The starting design is an antibody Fv directed at a DUF6538 domain-containing protein from Pseudomonadota. No assay stands behind this account, as every structure and every effect on binding is a model's prediction. Residues are numbered sequentially along each chain, not by an antibody scheme.

Target sequence: MAQPIKRGGIYWFRKRVPDDLQTVLSKREEKFSLKTRDPAEARILFARAAAEIEERWSNLRRGQMSLTHKQA

Starting design: VH: QVQLVQSGAEVKKPGASVKVSCRASGYTFTDHYISWVRQAPGQGLEWMGWIYPGDGDTDYSQKLQGRVTMTTDTSTNTVYMELRTLQSDDTAVYYCARLDEADRSGSDYNREVVWGQGTTVTVSS VL: DVVMTQSPLSLPVTLGQPASISCRSSQSNKLYDLFADDNWFQQGPGQSPRRLIYKASNRDSGVPDRFSGSGSGTDFTLKISRVEAEDVGVYYCMQDVLTPYTFGGGTKVEIK

Backbone model:
Amino acid sequence: MAQPIKRGGIYWFRKRVPDDLQTVLSKREEKFSLKTRDPAEARILFARAAAEIEERWSNLRRGQMSLTHKQA
Amino acid sequence: QVQLVQSGAEVKKPGASVKVSCRASGYTFTDHYISWVRQAPGQGLEWMGWIYPGDGDTDYSQKLQGRVTMTTDTSTNTVYMELRTLQSDDTAVYYCARLDEADRSGSDYNREVVWGQGTTVTVSS
Amino acid sequence: DVVMTQSPLSLPVTLGQPASISCRSSQSNKLYDLFADDNWFQQGPGQSPRRLIYKASNRDSGVPDRFSGSGSGTDFTLKISRVEAEDVGVYYCMQDVLTPYTFGGGTKVEIK
Repeated sequence: MAQPIKRGGIYWFRKRVPDDLQTVLSKREEKFSLKTRDPAEARILFARAAAEIEERWSNLRRGQMSLTHKQA
Repeated sequence: QVQLVQSGAEVKKPGASVKVSCRASGYTFTDHYISWVRQAPGQGLEWMGWIYPGDGDTDYSQKLQGRVTMTTDTSTNTVYMELRTLQSDDTAVYYCARLDEADRSGSDYNREVVWGQGTTVTVSS
Repeated sequence: DVVMTQSPLSLPVTLGQPASISCRSSQSNKLYDLFADDNWFQQGPGQSPRRLIYKASNRDSGVPDRFSGSGSGTDFTLKISRVEAEDVGVYYCMQDVLTPYTFGGGTKVEIK
């Protein structure tokens, strides 16, 4: 289960980008500060950010499948 | 007192490399990202990337990916920024900066923002 | 990349009068909005930048109370209630939510 990572007293979101999306996103990892020292707040913000990122990745995959379908 | 002291001005020809140093003092070096920001003459500020000295983790702006390398020496509390394959539009003042974020709760633990004095790099043929 | 758009680009002001600078971010998606924030920096002639405001409205240590910040989401404002001669310089907004961190184009404040 992914958890916030603490750096210098502040919690961070870090999550590996799946191989199929790394080229589209031009990055290997989603990484940003959750801007909090509170572990409980960090866990909540992590879960919210993760949900938004999964939705973005799902939408990108639907766009890729749509393009492949048209080409076929 | 938190201080960032940078190396001196450099004059380079196109195609060369430059390596700028930034020596930190007054805080726990391994606990904070160090960013590099440059400013071309008469222009605004451009974030180049950062390094976390605690583990050497880096992120670079996509514009500079492949040309920039940031490293640290924890024995001297020093960050290095190397920019390769210099062109005339790389002429700028290069700053290192500790850009801490405030806690959302309002606590300002380690909140001091500090900029180095800047290093002028001139790239001319 | 998040684009930060400042206005005006040039701001001549009379000593003792108020000044206002606006900044707008190009992002308004749900992820950015969770952490949307704004910082303001002041750069005097020949000097390194200095942070004035963080988290949209909090003054940094040692910043006079004539400086105030406001805004949320994508729209942010820096105000100087009574401009003093020492306030001359270029002001930048900055987002520190998503890398690459990005600055506004700057607003040059001058005494007219």

Heavy-chain CDR-H1 and CDR-H2 cover the target's strands, where heavy-chain Asp55, Asp57 and Asp59 form salt bridges with a basic patch of target Arg7, Arg14 and Lys31. CDR-H3 lies along the target loop carrying Lys35 and Arg37. Light-chain Leu31, Leu34 and Phe35 together cover target Phe32 and a helical surface around Ala49. Each round is compared with the parent sequence, the best design up to that point.

## Round 1

Heavy-chain Arg111Tyr is superior by the score and enters the parent sequence. Neither side chain makes steady target contact at this stage. Heavy-chain Glu101 gains packing on target Ile10, Trp12 and Ser33, while heavy-chain Asp103 loses its salt bridge to target Arg37. The benefit may be indirect, through a resettled CDR-H3 or one fewer positive charge near a basic surface.

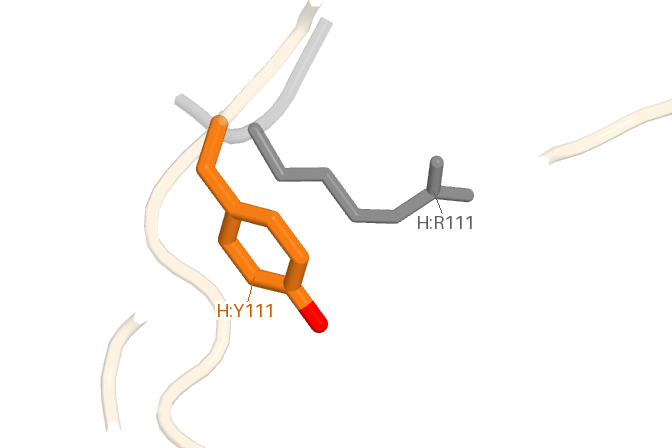
Heavy-chain Arg111Tyr, with the old side chain gray and the new one orange; target residues, blue in these close-ups, are too distant to appear. In every panel, a dashed line is a polar contact in that particular model; only those that persist from model to model count as bonds in the text.

## Round 2

Heavy-chain Tyr52Phe and Asp103Asn with light-chain Leu34Ser underperform in silico. Phe52 still packs on target Arg7 but lacks the hydroxyl for a hydrogen bond to the target Gly8 backbone. Asn103 only grazes target Thr36 and Arg37, where aspartate packed, and Ser34 gives up packing on target Arg48 and Ala49. Any of these losses could contribute.

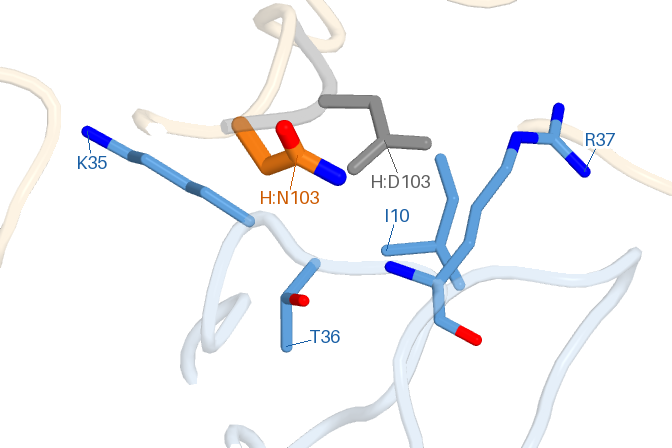
Heavy-chain Asp103Asn with target Ile10, Lys35, Thr36 and Arg37.

## Round 3

The calculation strongly disfavors heavy-chain Tyr33Phe and Asp103Ile with light-chain Lys30Glu. The model cannot place this variant reliably, so its contacts are unknown. The replacements remove groups that may hold target Arg7 and Arg37 and put an acid where lysine lay against target Glu52, all plausible costs.

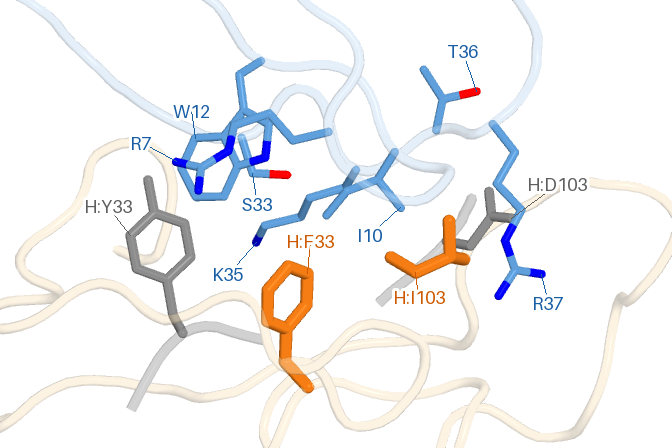
Heavy-chain Asp103Ile and Tyr33Phe near target Arg7, Trp12, Lys35 and Arg37.

## Round 4

With heavy-chain Ala102Gly, the modelled interaction gets weaker. Both residues merely brush the target around Lys35. Neighboring heavy-chain Glu101 loses packing on target Ile10, although heavy-chain Asp31 gains some on target Gly8. Glycine may loosen the loop in this background.

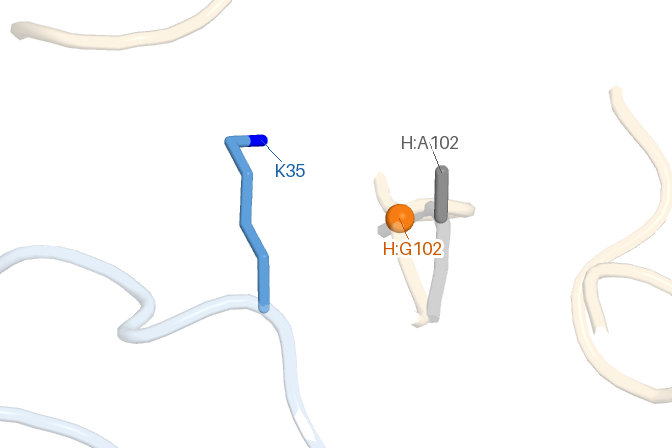
Heavy-chain Ala102Gly beside target Lys35.

## Round 5

Heavy-chain Asp57Trp with light-chain Phe35Ser and Val97Met is far inferior by the score. Trp57 packs on target Arg7 and Trp12 but forfeits salt bridges to target Arg7, Arg14 and Lys31. Ser35 abandons the hydrophobic patch of target Phe32, Leu34 and Leu45, and Met97 makes only glancing contact. The pose shifts, probably because anchors in both chains disappear together.

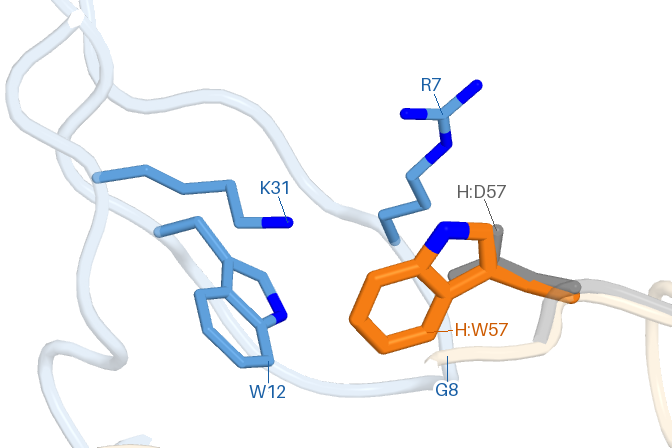
Heavy-chain Asp57Trp near target Arg7, Gly8, Trp12 and Lys31, with the old binder laid onto the new pose.

## Round 6

Heavy-chain Tyr52Asp and Tyr109Leu with light-chain Lys30Pro are predicted to be very harmful. Leu109 and Pro30 retain packing on target Arg37 and Glu52, respectively. Asp52 trades packing on target Arg7 and the bond to target Gly8 for a salt bridge to Arg7. However, heavy-chain Asp57 loses its own bridge to that arginine, and heavy-chain Asp59 its bridge to target Lys31. Another acid may simply compete with those already present.

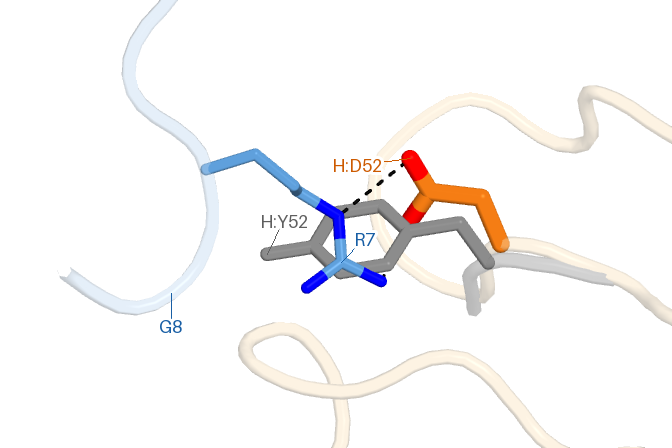
Heavy-chain Tyr52Asp with target Arg7 and Gly8.

## Round 7

Heavy-chain Ala102Gly, now with light-chain Val97Leu and Pro100Ile, outperforms the parent sequence in silico, and all three are carried forward. Gly102 hardly meets the target, and neither light-chain replacement holds a steady contact. Heavy-chain Trp50 gains packing on target Lys31, while heavy-chain Tyr33 releases target Arg7. Since the glycine alone was disfavored, the gain presumably depends on one or both CDR-L3 changes, perhaps through loop shape.

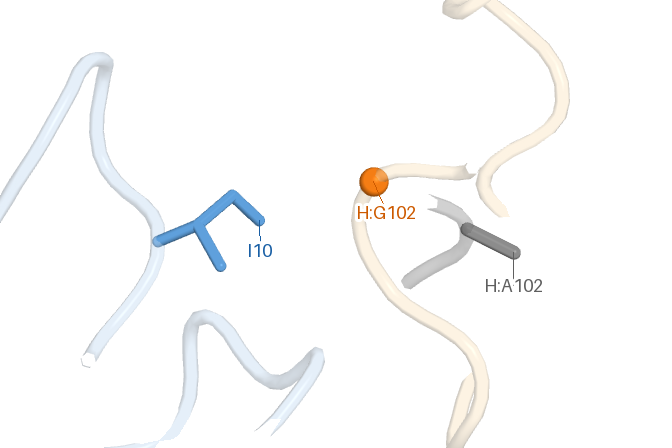
Heavy-chain Ala102Gly beside target Ile10.

## Round 8

Heavy-chain Asp55Asn and Gly102Arg are disfavored by the calculation. Neutral Asn55 loses the salt bridge to target Arg7, and Arg102 brings positive charge near target Lys35 without making firm contact. Both suit a basic surface poorly, which may outweigh a restored bridge between heavy-chain Asp103 and target Arg37.

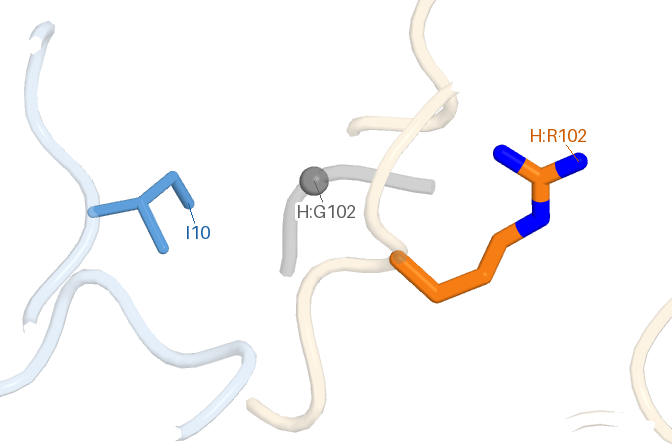
Heavy-chain Gly102Arg beside target Ile10.

## Round 9

Light-chain Leu34Arg is predicted to be harmless but no improvement, and the parent sequence stands. Leucine packed on target Arg48, whereas arginine finds no steady partner. That packing therefore seems dispensable.

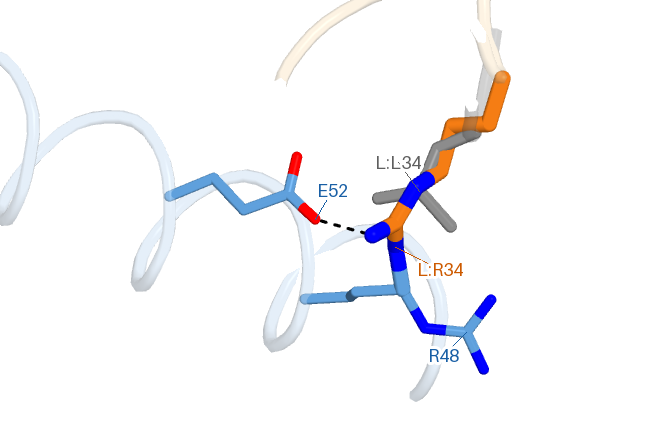
Light-chain Leu34Arg with target Arg48 and Glu52.

## Round 10

Heavy-chain Asp103Ser and light-chain Leu98Tyr make the modelled interaction weaker. Serine relieves a close approach of like charges with target Glu41 but gives up packing on target Thr36 and Arg37. Tyr98 still packs on target Phe32, yet neighboring light-chain Thr99 loses its hydrogen bond to the target Ser33 backbone. Either replacement could be responsible.

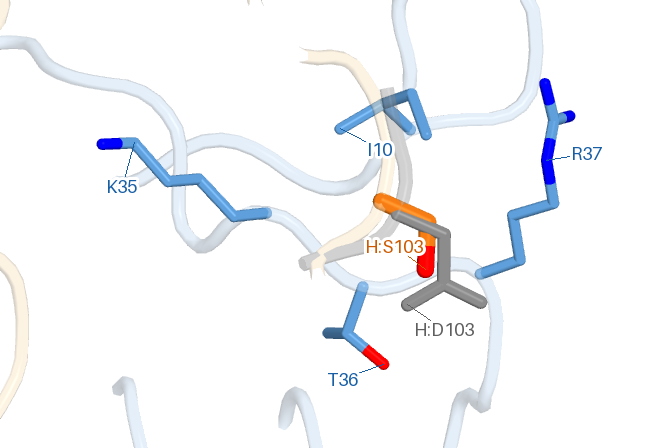
Heavy-chain Asp103Ser with target Ile10, Lys35, Thr36 and Arg37.

## Round 11

Heavy-chain Thr58Pro underperforms by a wide margin in silico. The backbone hydrogen bond from Thr58 to target Lys31 disappears, as does packing on that lysine by heavy-chain Trp50 and Asp57. New contacts, including a bridge from heavy-chain Asp59 to the same lysine, do not compensate. Proline's rigid ring probably distorts this stretch of CDR-H2.

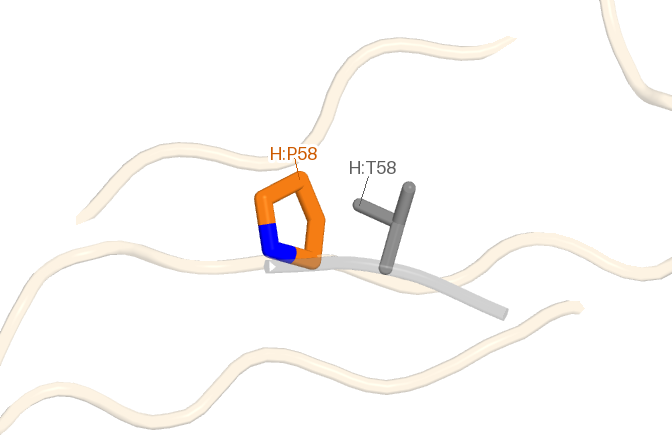
Heavy-chain Thr58Pro, with no target residue close enough to be drawn.

## Round 12

Heavy-chain Asp55Met and Arg104Asp with light-chain Leu98Phe are heavily disfavored by the calculation, which yields no trustworthy pose. In the parent sequence, Asp55 pairs with target Arg7, Leu98 packs on target Phe32, and Arg104 packs on target Lys35 and bonds to it backbone to backbone. Reversing the charge next to that lysine looks attractive, but it does not rescue this combination.

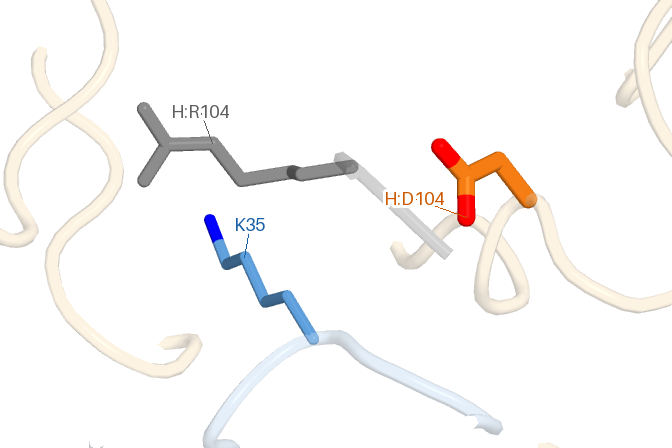
Heavy-chain Arg104Asp beside target Lys35, with the variant laid onto the earlier design's pose.

## Round 13

Heavy-chain Tyr52Ile is inferior by the score. Isoleucine packs on target Arg7 and Trp12 but makes no hydrogen bond to target Gly8. CDR-H1 contacts also rearrange, with heavy-chain Asp31 and His32 reaching target Arg37. A branched, wholly nonpolar side chain may fit this polar site poorly.

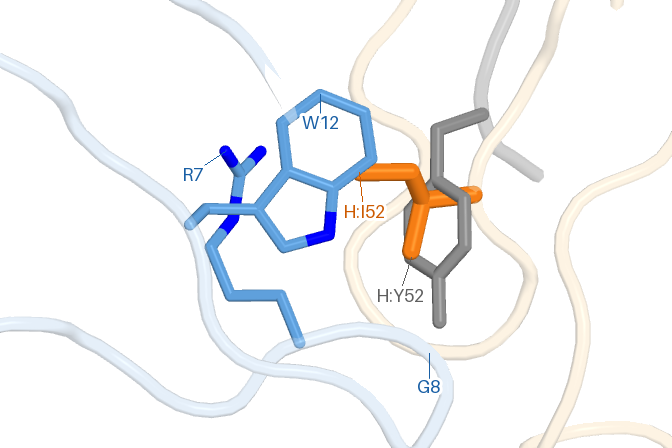
Heavy-chain Tyr52Ile with target Arg7, Gly8 and Trp12.

## Round 14

With heavy-chain Glu112Lys and light-chain Tyr32His, the modelled interaction gets stronger, and both join the parent sequence. Neither position holds a steady target contact before or after, so the contacts leave the gain unexplained.

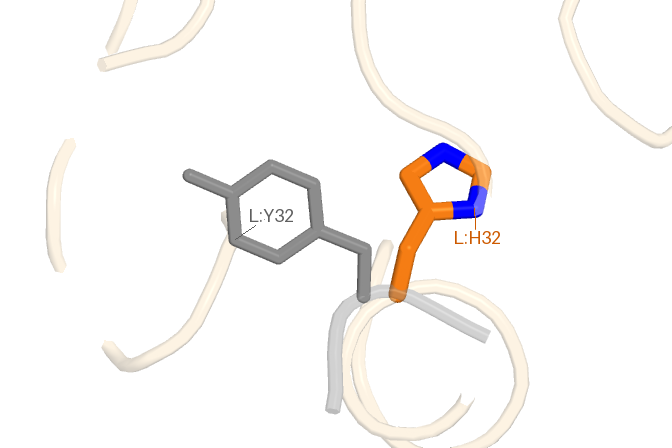
Light-chain Tyr32His, with no target residue close enough to be drawn.

## Round 15

Heavy-chain Tyr52Gln is about level by the score, and tyrosine is retained. Glutamine preserves packing on target Arg7 without the hydrogen bond to target Gly8. Neither that bond nor an aromatic ring appears essential here, and a long, neutral, polar side chain seems sufficient.

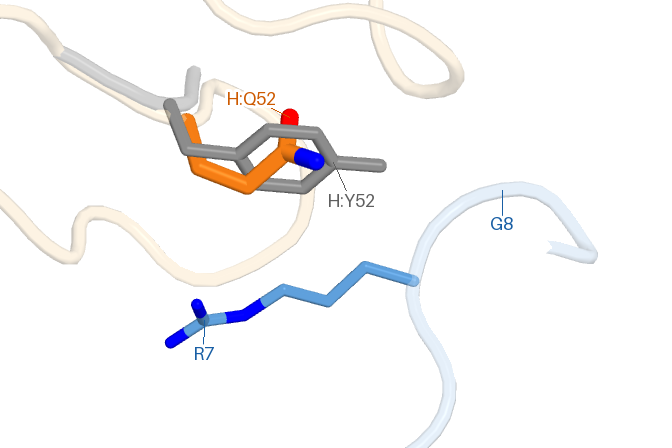
Heavy-chain Tyr52Gln with target Arg7 and Gly8.

## Round 16

Heavy-chain Tyr33Phe and light-chain Leu98Ile are predicted to be severely harmful. Each keeps its packing, on target Trp12 and Phe32 respectively. Light-chain Thr99, however, loses both its packing on target Trp12 and its bond to the target Ser33 backbone. That bond also vanished with Leu98Tyr, hinting that leucine positions its neighbor, although an effect of Tyr33Phe cannot be excluded.

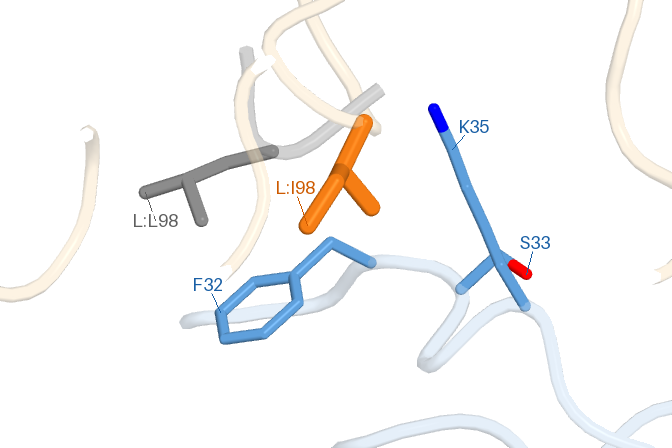
Light-chain Leu98Ile with target Phe32, Ser33 and Lys35.

## The final design and the target's preferences

The best design comes from round 14 and is far superior to the start by the score, with a confidently predicted interface.

Final design: VH: QVQLVQSGAEVKKPGASVKVSCRASGYTFTDHYISWVRQAPGQGLEWMGWIYPGDGDTDYSQKLQGRVTMTTDTSTNTVYMELRTLQSDDTAVYYCARLDEGDRSGSDYNYKVVWGQGTTVTVSS VL: DVVMTQSPLSLPVTLGQPASISCRSSQSNKLHDLFADDNWFQQGPGQSPRRLIYKASNRDSGVPDRFSGSGSGTDFTLKISRVEAEDVGVYYCMQDLLTIYTFGGGTKVEIK

It carries heavy-chain Ala102Gly, Arg111Tyr and Glu112Lys and light-chain Tyr32His, Val97Leu and Pro100Ile. None made firm target contact when introduced, although heavy-chain Tyr111 bonds to the target Gly8 backbone in the final model.

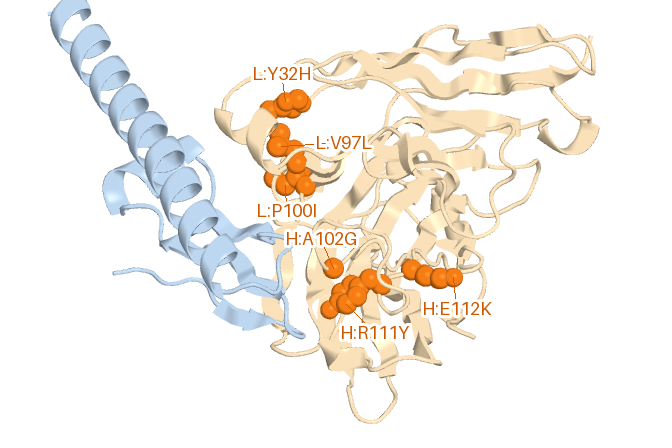
The final complex, with the target pale blue, the binder pale orange and side chains that differ from the start as orange spheres.

The predictions favor acids facing the target's basic residues: heavy-chain Asp55 and Asp57 at the Arg7, Arg14 and Lys31 patch, heavy-chain Asp108 at Arg37, and light-chain Asp37 and Asp96 at Lys35. Light-chain Lys30 supplies the opposite charge for target Glu52. They also favor heavy-chain Tyr33 and Trp50 against target Trp12, and hydrophobic light-chain Phe35 and Leu98 against target Phe32. Hydrogen bonds involving backbone link heavy-chain Thr58, heavy-chain Arg104 and light-chain Thr99 to target Lys31, Lys35 and Ser33, respectively. Much of this rests on modelled contacts and combined replacements.

Single replacements give firmer guidance: the calculation accepts tyrosine or glutamine at heavy-chain 52 and leucine or arginine at light-chain 34, but disfavors isoleucine at heavy-chain 52 and, strongly, proline at heavy-chain 58. Every combination altering heavy-chain Tyr33, Asp55, Asp57 or Asp103, or light-chain Lys30, Phe35 or Leu98, also underperforms. The predictions thus favor preserving these positions and varying the loop residues around them.